# Mutations in a nanobody modelled against Christensenella HPr

The target is the phosphocarrier protein HPr from Christensenella.

Target sequence: MICKTMKIKNNVGLHARPVSVIAAEAQKYCSEISLKHGCDAVSAKSSVKLLSLCVGAGHTVELICDGPDEKIAMEQLTKVFEHINEEN

Starting nanobody, numbered sequentially along the chain: EVQLQASGGGLVQAGGSLRLSCAASRSISSFIIMGWYRQAPGKQRELVASIQRGGRLFYPDSVKGRFAISRDNAENTVYLQMNSLKPEDTAVYYCNTDDSRFREFWGQGTQVTVSS

Here is the predicted structure of the unmutated complex.
């Protein structure tokens, strides 16, 4: 299990387009992948549930990867979050 | 395995109200998220309400202020109160949950028809 804290720096938070990109990448891996916001967590493989987590600009989340491919999943998803934070 | 049974749909006039129920086959306190989705003919399924285990609520703008999700842990039931119904709310409504292992389960749909 690998857990990494991330700050959301884009101007509108995890809205429809960022959550779609995150979910598409997460679906490539066998690992269990979840995003935690406060006390709440959802599967990162569902864009709709990611949206329902209500992550805003400046909020902090925890990305959790747990499974046989957790290392590459964490590496690739970290790049996705970095790219989201550089847009807008 | 989780079984979800949605009920409470029907025909209602515009401006009316309906309350949907989703009964679960095991304790809903163990689910990390529960939600209601709808699908109209020729449209994609969309989320209309969700409640996190910790109580966080989510509604899309299309229903915010008109729909309210709630739960009763003692009855293992999740509710959707739908007020000020419009013809565009006509759809099959489904309940959905993830368990603590993020396994997704769907109920069978219940038809809601709003006449003008």
């Amino acid at each position: 299990m690998i857990c990494k804290t991330m700050k959301i720096k884009n101007n509108v938070g995890l809205h429809a387009r960022p959550v779609s990109v995150i979910a598409a990448e997460a679906q490539k891996y066998c690992s269990e992948i979840s995003l935690k916001h406060g006390c709440d967590a959802v599967s990162a493989k569902s864009s709709v549930k990611l949206l329902s987590l209500c992550v805003g600009a400046g909020h902090t989340v925890e990305l959790i990867c747990d499974g046989p491919d957790e290392k590459i999943a964490m590496e690739q998803l970290t790049k996705v979050f970095e790219h989201i934070n550089e847009e807008n | 395995e989780v079984q979800l049974q949605a009920s409470g749909g029907g025909l209602v006039q515009a401006g009316g109200s309906l309350r949907l129920s989703c009964a679960a086959s095991r304790s809903i306190s163990s689910f990390i998220i529960m939600g209601w989705y709808r699908q109209a003919p020729g449209k994609q399924r969309e989320l209309v309400a969700s409640i996190q285990r910790g109580g966080r609520l989510f509604y899309p703008d299309s229903v915010k202020g008109r729909f309210a999700i709630s739960r009763d842990n003692a009855e293992n039931t999740v509710y959707l109160q739908m007020n000020s119904l419009k013809p565009e709310d006509t759809a099959v409504y489904y309940c959905n949950t993830d368990d603590s292992r993020f396994r997704e389960f769907w109920g069978q749909g219940t038809q809601v028809t709003v006449s003008s």

All structures and binding effects described here are computed, and none has been measured.

## CDR3 and CDR2 at the target's strands and helix

Round 1 introduces Phe102→Ile in the nanobody's CDR3, and predicted binding is greatly reduced. In the starting design, Phe102 rests on a strand surface formed by the target's Glu32, Ser34, Ala41, Val42 and Ser43. The variant cannot be placed with confidence, so its contacts are unknown. Isoleucine is hydrophobic too, but its branched side chain may be a poor substitute for a flat ring. The starting design remains the running best.

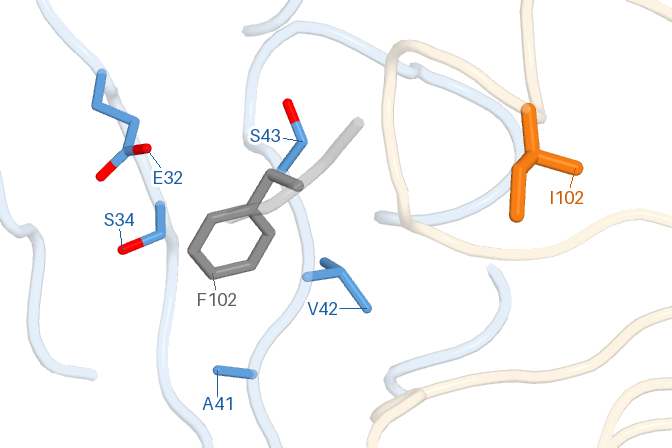
Phe102→Ile overlaid on the earlier pose, with the old side chain in gray, the new one in orange and target Glu32, Ser34, Ala41, Val42 and Ser43 in blue. Dashes in these pictures mark polar contacts in a single prediction; the text follows the consensus of the predictions, so the two can differ.

In round 2, Phe58→Asp in CDR2 is predicted to be strongly deleterious. Phe58 lies against Leu51 and Ser52 of a target helix, and with aspartate there is no reliable pose. A short, charged side chain would offer little to the leucine and would be costly to shield from water.

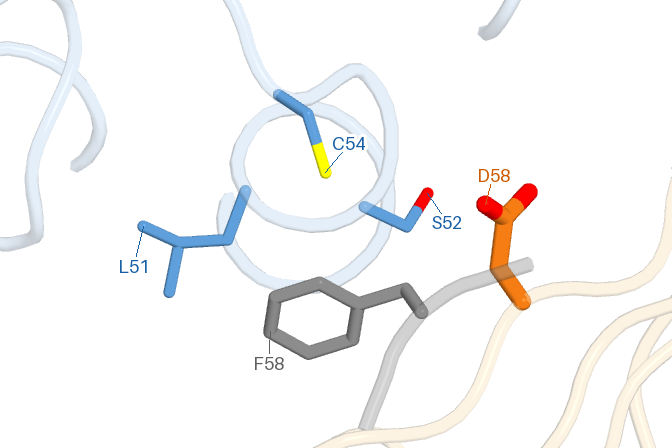
Phe58→Asp beside target Leu51, Ser52 and Cys54.

Round 3 tests Gln52→Arg, also in CDR2, and predicted binding is much weaker. The glutamine sits against the target's Asp40, so a positive charge might seem a natural partner, yet the arginine variant has no well-defined binding mode. The nanobody's Arg56 already forms a salt bridge with Asp40, and another long cation may be hard to accommodate nearby.

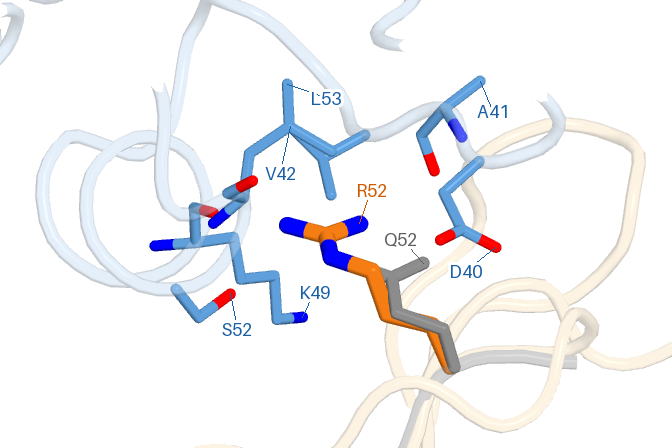
Gln52→Arg superimposed on the earlier pose, with target Asp40, Ala41, Val42, Lys49, Ser52 and Leu53.

Phe58→Thr, in round 4, underperforms the running best by a wide margin in silico. The ring's packing on target Leu51 and Ser52 gives way to an uncertain pose. Threonine is uncharged, which suggests that the charge of aspartate was not the only difficulty at this position.

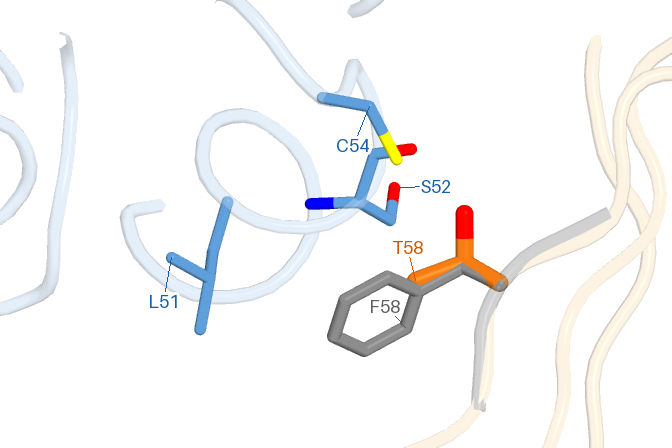
Phe58→Thr overlaid on the earlier pose, near target Leu51, Ser52 and Cys54.

In round 5, Phe58→Val is predicted to destabilize the complex severely. Valine has roughly the shape of threonine without the hydroxyl, and it too yields no dependable pose. A small hydrophobic group apparently cannot replace the reach and breadth of the ring against the target helix. The starting design is still the running best.

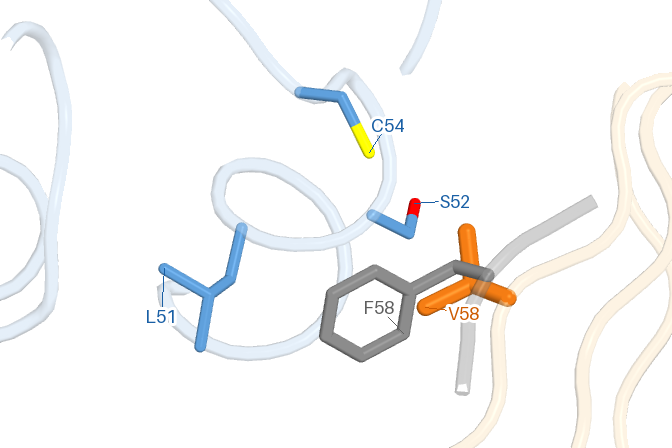
Phe58→Val with target Leu51, Ser52 and Cys54.

## The CDR3 loop and the strand surface

Round 6 makes Arg101→Trp in CDR3, and predicted binding falls sharply. Arg101 only grazes the target's Glu32 in the starting design, and the tryptophan variant is not confidently positioned. So slight a contact does not explain the size of the effect. Losing a positive charge near the glutamate could contribute, as could a bulky indole disturbing the loop that carries Phe102.

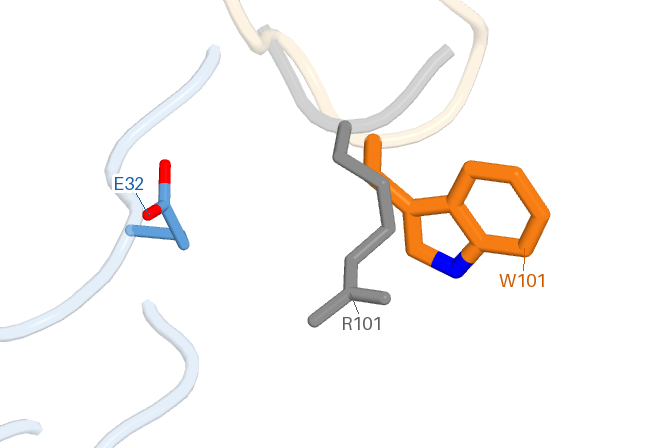
Arg101→Trp next to target Glu32.

With Phe102→Ala in round 7, predicted binding is far weaker. Alanine removes the ring that spans the target's strands from Glu32 and Ser34 across to Ala41, Val42 and Ser43, and no credible pose emerges. A methyl group would probably leave most of this surface uncovered.

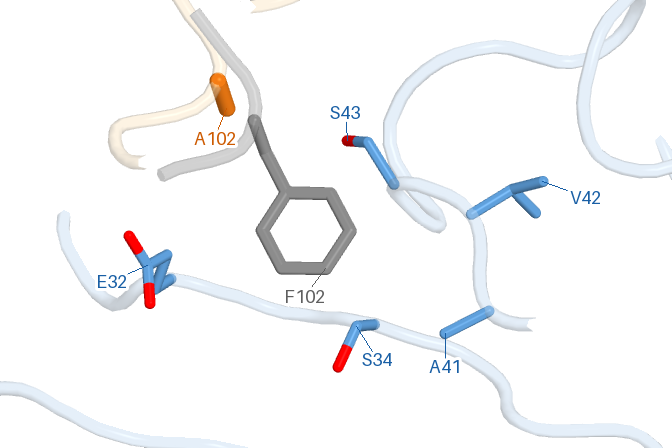
Phe102→Ala superimposed on the earlier pose, with target Glu32, Ser34, Ala41, Val42 and Ser43.

Round 8 tries Phe102→Leu, which is predicted to be highly deleterious. Leucine is closer to phenylalanine in size and, like it, branches at the gamma carbon. Even so, the placement of the nanobody becomes uncertain, suggesting that aliphatic bulk does not reproduce the ring's fit on the strands.

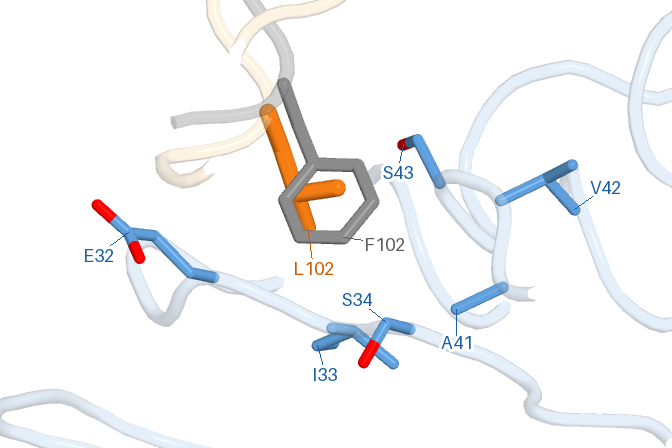
Phe102→Leu with target Glu32, Ile33, Ser34, Ala41, Val42 and Ser43.

In round 9, Phe102→Trp also underperforms badly in silico. Tryptophan keeps a flat aromatic face, but no trustworthy pose replaces the original packing. Aromatic character alone therefore seems insufficient, and the larger indole may not fit the space between CDR3 and the target.

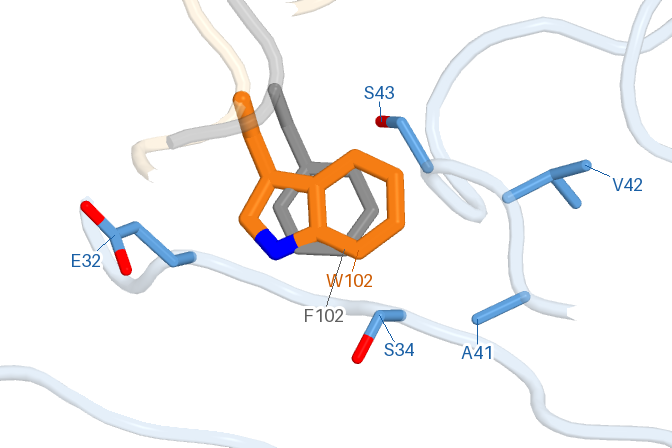
Phe102→Trp with target Glu32, Ser34, Ala41, Val42 and Ser43.

Phe102→Thr follows in round 10, and predicted binding is greatly reduced. A hydroxyl could in principle pair with the target's Ser34 or Ser43, but the model offers no reliable pose to support this. Threonine probably covers too little of the surface that the ring occupies. None of these CDR3 mutations is carried forward.

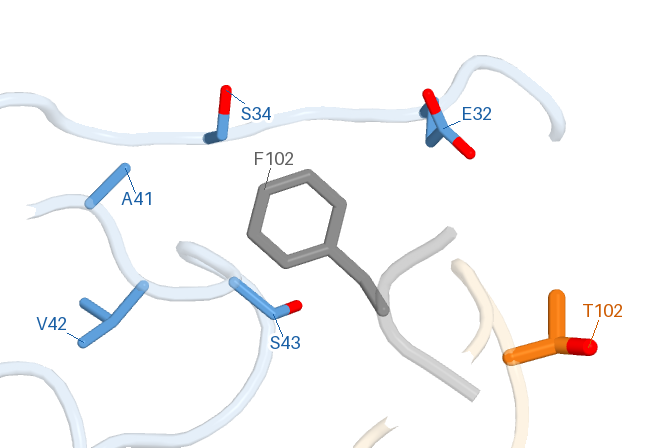
Phe102→Thr overlaid on the earlier pose, with target Glu32, Ser34, Ala41, Val42 and Ser43.

## CDR2 around target Asp40

In round 11, Gln52→Lys is predicted to destabilize the complex markedly. Like arginine, lysine exchanges the glutamine's neutral contact with target Asp40 for a pose too uncertain to interpret. The shared result suggests that positive charge is unwelcome here, perhaps because the target's Val42, Leu53 and Lys49 also lie nearby.

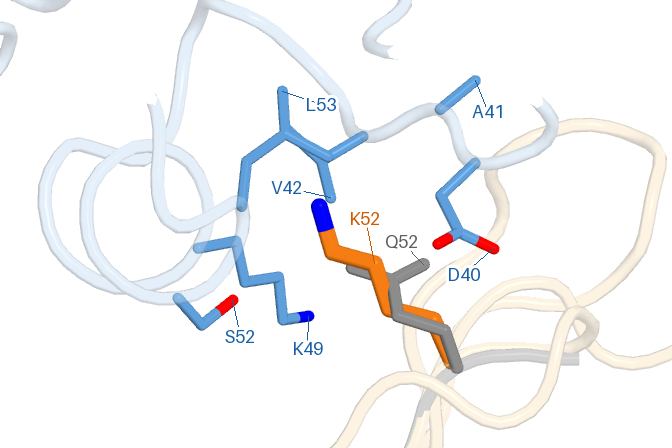
Gln52→Lys superimposed on the earlier pose, with target Asp40, Ala41, Val42, Lys49, Ser52 and Leu53.

In round 12, Gly54→Ser in CDR2 is predicted to be beneficial. The glycine makes only marginal contact with the target's Asp40, whereas the serine hydrogen-bonds to it, with the backbone taking part as well as the side chain. A small hydroxyl donor suits a carboxylate at such close range, and serine may also make the loop less flexible. The Ser54 design becomes the running best.

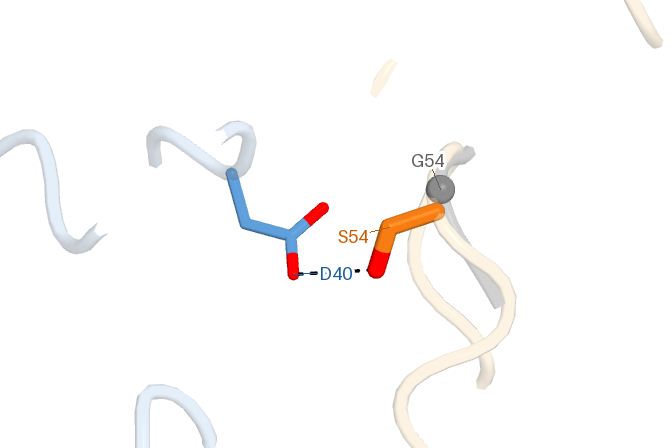
Gly54→Ser beside target Asp40.

## Nanobody positions 102 and 58

Round 13 applies Phe102→Leu to the Ser54 design, and predicted binding is weaker. This time the variant has an interpretable pose. Leucine keeps the packing on target Ser34 and Val42 but loses that on Glu32, Ala41 and Ser43. A salt bridge between the nanobody's Arg101 and target Glu32, present in the running best, also disappears. The ring thus seems both to cover more surface and to help position its neighbour, and Phe102 is retained.

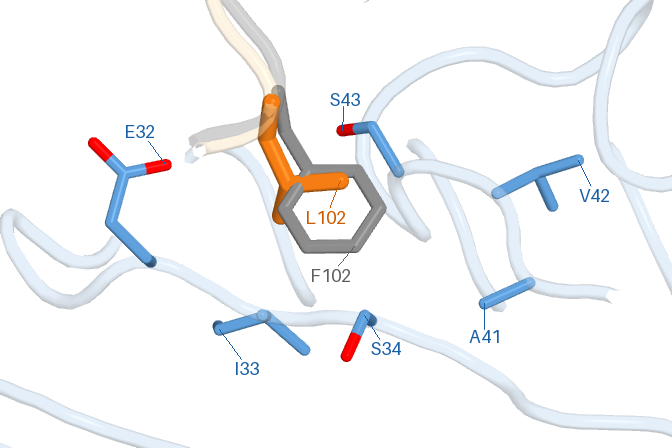
Phe102→Leu with target Glu32, Ile33, Ser34, Ala41, Val42 and Ser43.

Phe58→Tyr, in round 14, leaves predicted binding essentially unchanged. Tyrosine preserves the packing on target Leu51 and Ser52 and extends it to Cys54, in the loop after the helix, without a clear gain. Set beside aspartate, threonine and valine, this suggests that the ring is what matters and that an added hydroxyl is tolerated. The running best keeps Phe58.

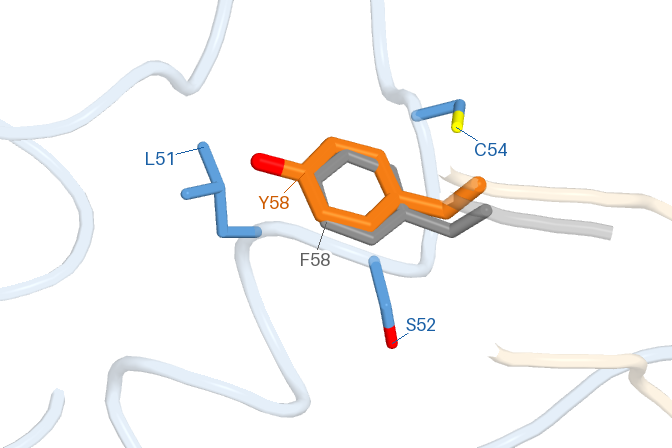
Phe58→Tyr with target Leu51, Ser52 and Cys54.

## Nanobody position 52 between strand and helix

Round 15 repeats Gln52→Arg, now on the Ser54 design, and the mutation is predicted to be strongly deleterious. In this background the nanobody's Gln52 touches target Asp40 and also hydrogen-bonds to the backbone of target Ser52. With arginine the pose is again unresolved, so Ser54 does not make a cation acceptable here.

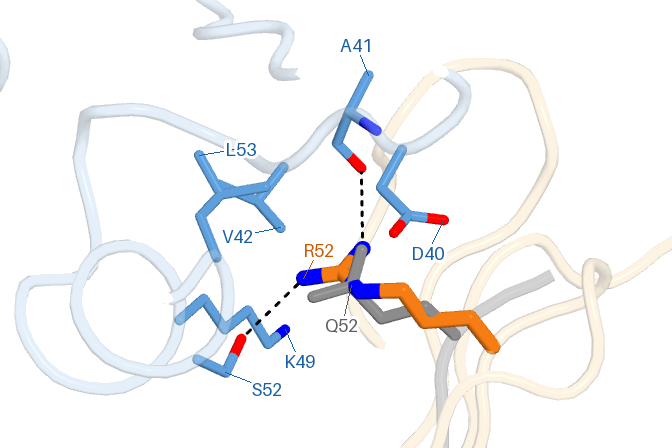
Gln52→Arg overlaid on the earlier pose, with target Asp40, Ala41, Val42, Lys49, Ser52 and Leu53.

In round 16, Gln52→Phe outperforms the running best in silico. The ring gives up the glutamine's hydrogen bond and instead packs against Asp40 and Val42 on the target's strand and Ser52 and Leu53 on its helix. The site appears to be a largely nonpolar recess, which would also account for the results with arginine and lysine.

Neighbouring contacts shift too. The nanobody's Ser50 gains a hydrogen bond to target Ser52, its Phe58 reaches target Cys54, and its framework Tyr37 regains the packing on target Val48 seen in the starting design. Ser54 of the nanobody loses its backbone hydrogen bond to target Asp40 but keeps the one from its side chain. The design with Phe52 and Ser54 becomes the running best.

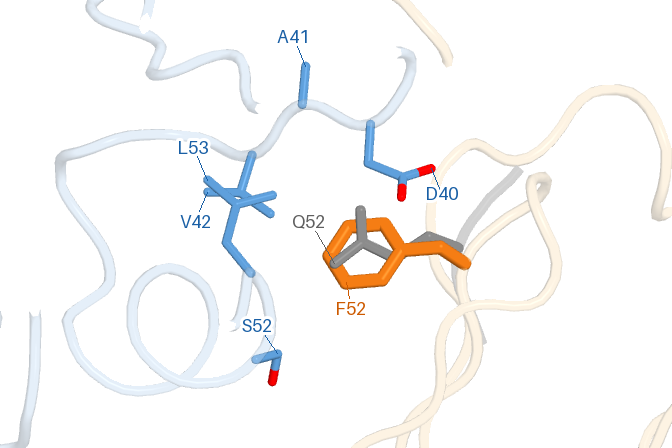
Gln52→Phe with target Asp40, Ala41, Val42, Ser52 and Leu53.

## CDR3 position 102

Round 17 introduces Phe102→Gly, and predicted binding is much weaker. Broad packing across the strands shrinks to faint contact with target Glu32 and Ser43, and the nanobody's Ser50 loses its hydrogen bond to target Ser52. New contacts do appear: the nanobody's Ile32 meets target Ala41, while its Arg56 and Asp98 hydrogen-bond to the backbones of target Ser52 and Ser43, respectively. These apparently cannot compensate for the missing ring, and the mutation is not kept.

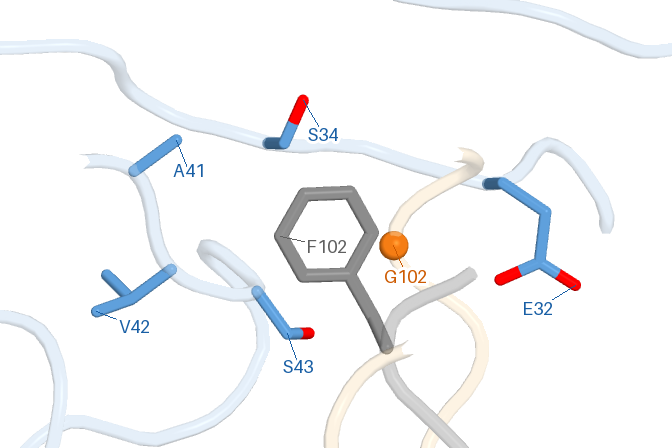
Phe102→Gly with target Glu32, Ser34, Ala41, Val42 and Ser43.

## The interface as a whole

The best design overall carries Gly54→Ser and Gln52→Phe. Its predicted binding is much stronger than that of the starting nanobody, although the modelled interface is only moderately confident.

Final sequence: EVQLQASGGGLVQAGGSLRLSCAASRSISSFIIMGWYRQAPGKQRELVASIFRSGRLFYPDSVKGRFAISRDNAENTVYLQMNSLKPEDTAVYYCNTDDSRFREFWGQGTQVTVSS

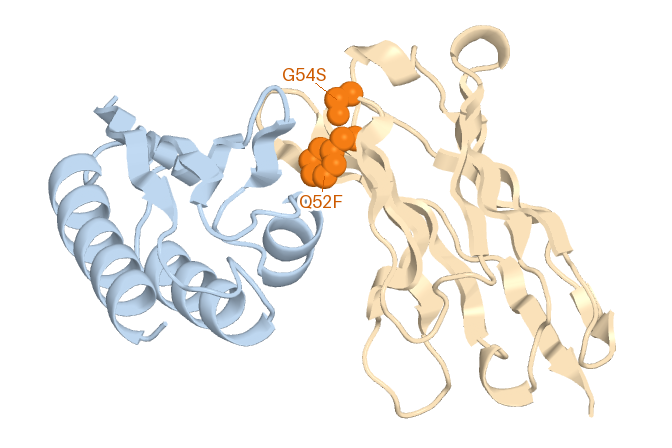
The final complex, with the target in pale blue, the nanobody in pale orange and the side chains that differ from the start as orange spheres.

The predictions favor aromatic rings at three nanobody positions. Position 102 covers the strand surface around target Ser34 and Val42 and calls for phenylalanine, since every alternative tried, smaller or larger, reduces predicted binding. Position 58 rests on target Leu51, Ser52 and Cys54 and accepts phenylalanine or tyrosine. At position 52, phenylalanine suits the space between target Val42 and Leu53 better than glutamine does.

Polar contacts complement these rings. A small donor, serine, is favored over glycine at nanobody position 54, where it joins Arg56 in engaging target Asp40, and the nanobody's Ser50 hydrogen-bonds to target Ser52. Target Lys49 forms salt bridges with the nanobody's Asp98 and Glu104 and a hydrogen bond with its Asn96, while framework Tyr37 and Leu47 cover target Val48. Of these supporting positions only 54 is varied, so the importance of the others is inferred from the modelled structure alone.

The predictions argue against replacing Phe102, against small or acidic side chains at position 58, and against tryptophan in place of Arg101. They also disfavor arginine or lysine at position 52, despite the nearby target Asp40.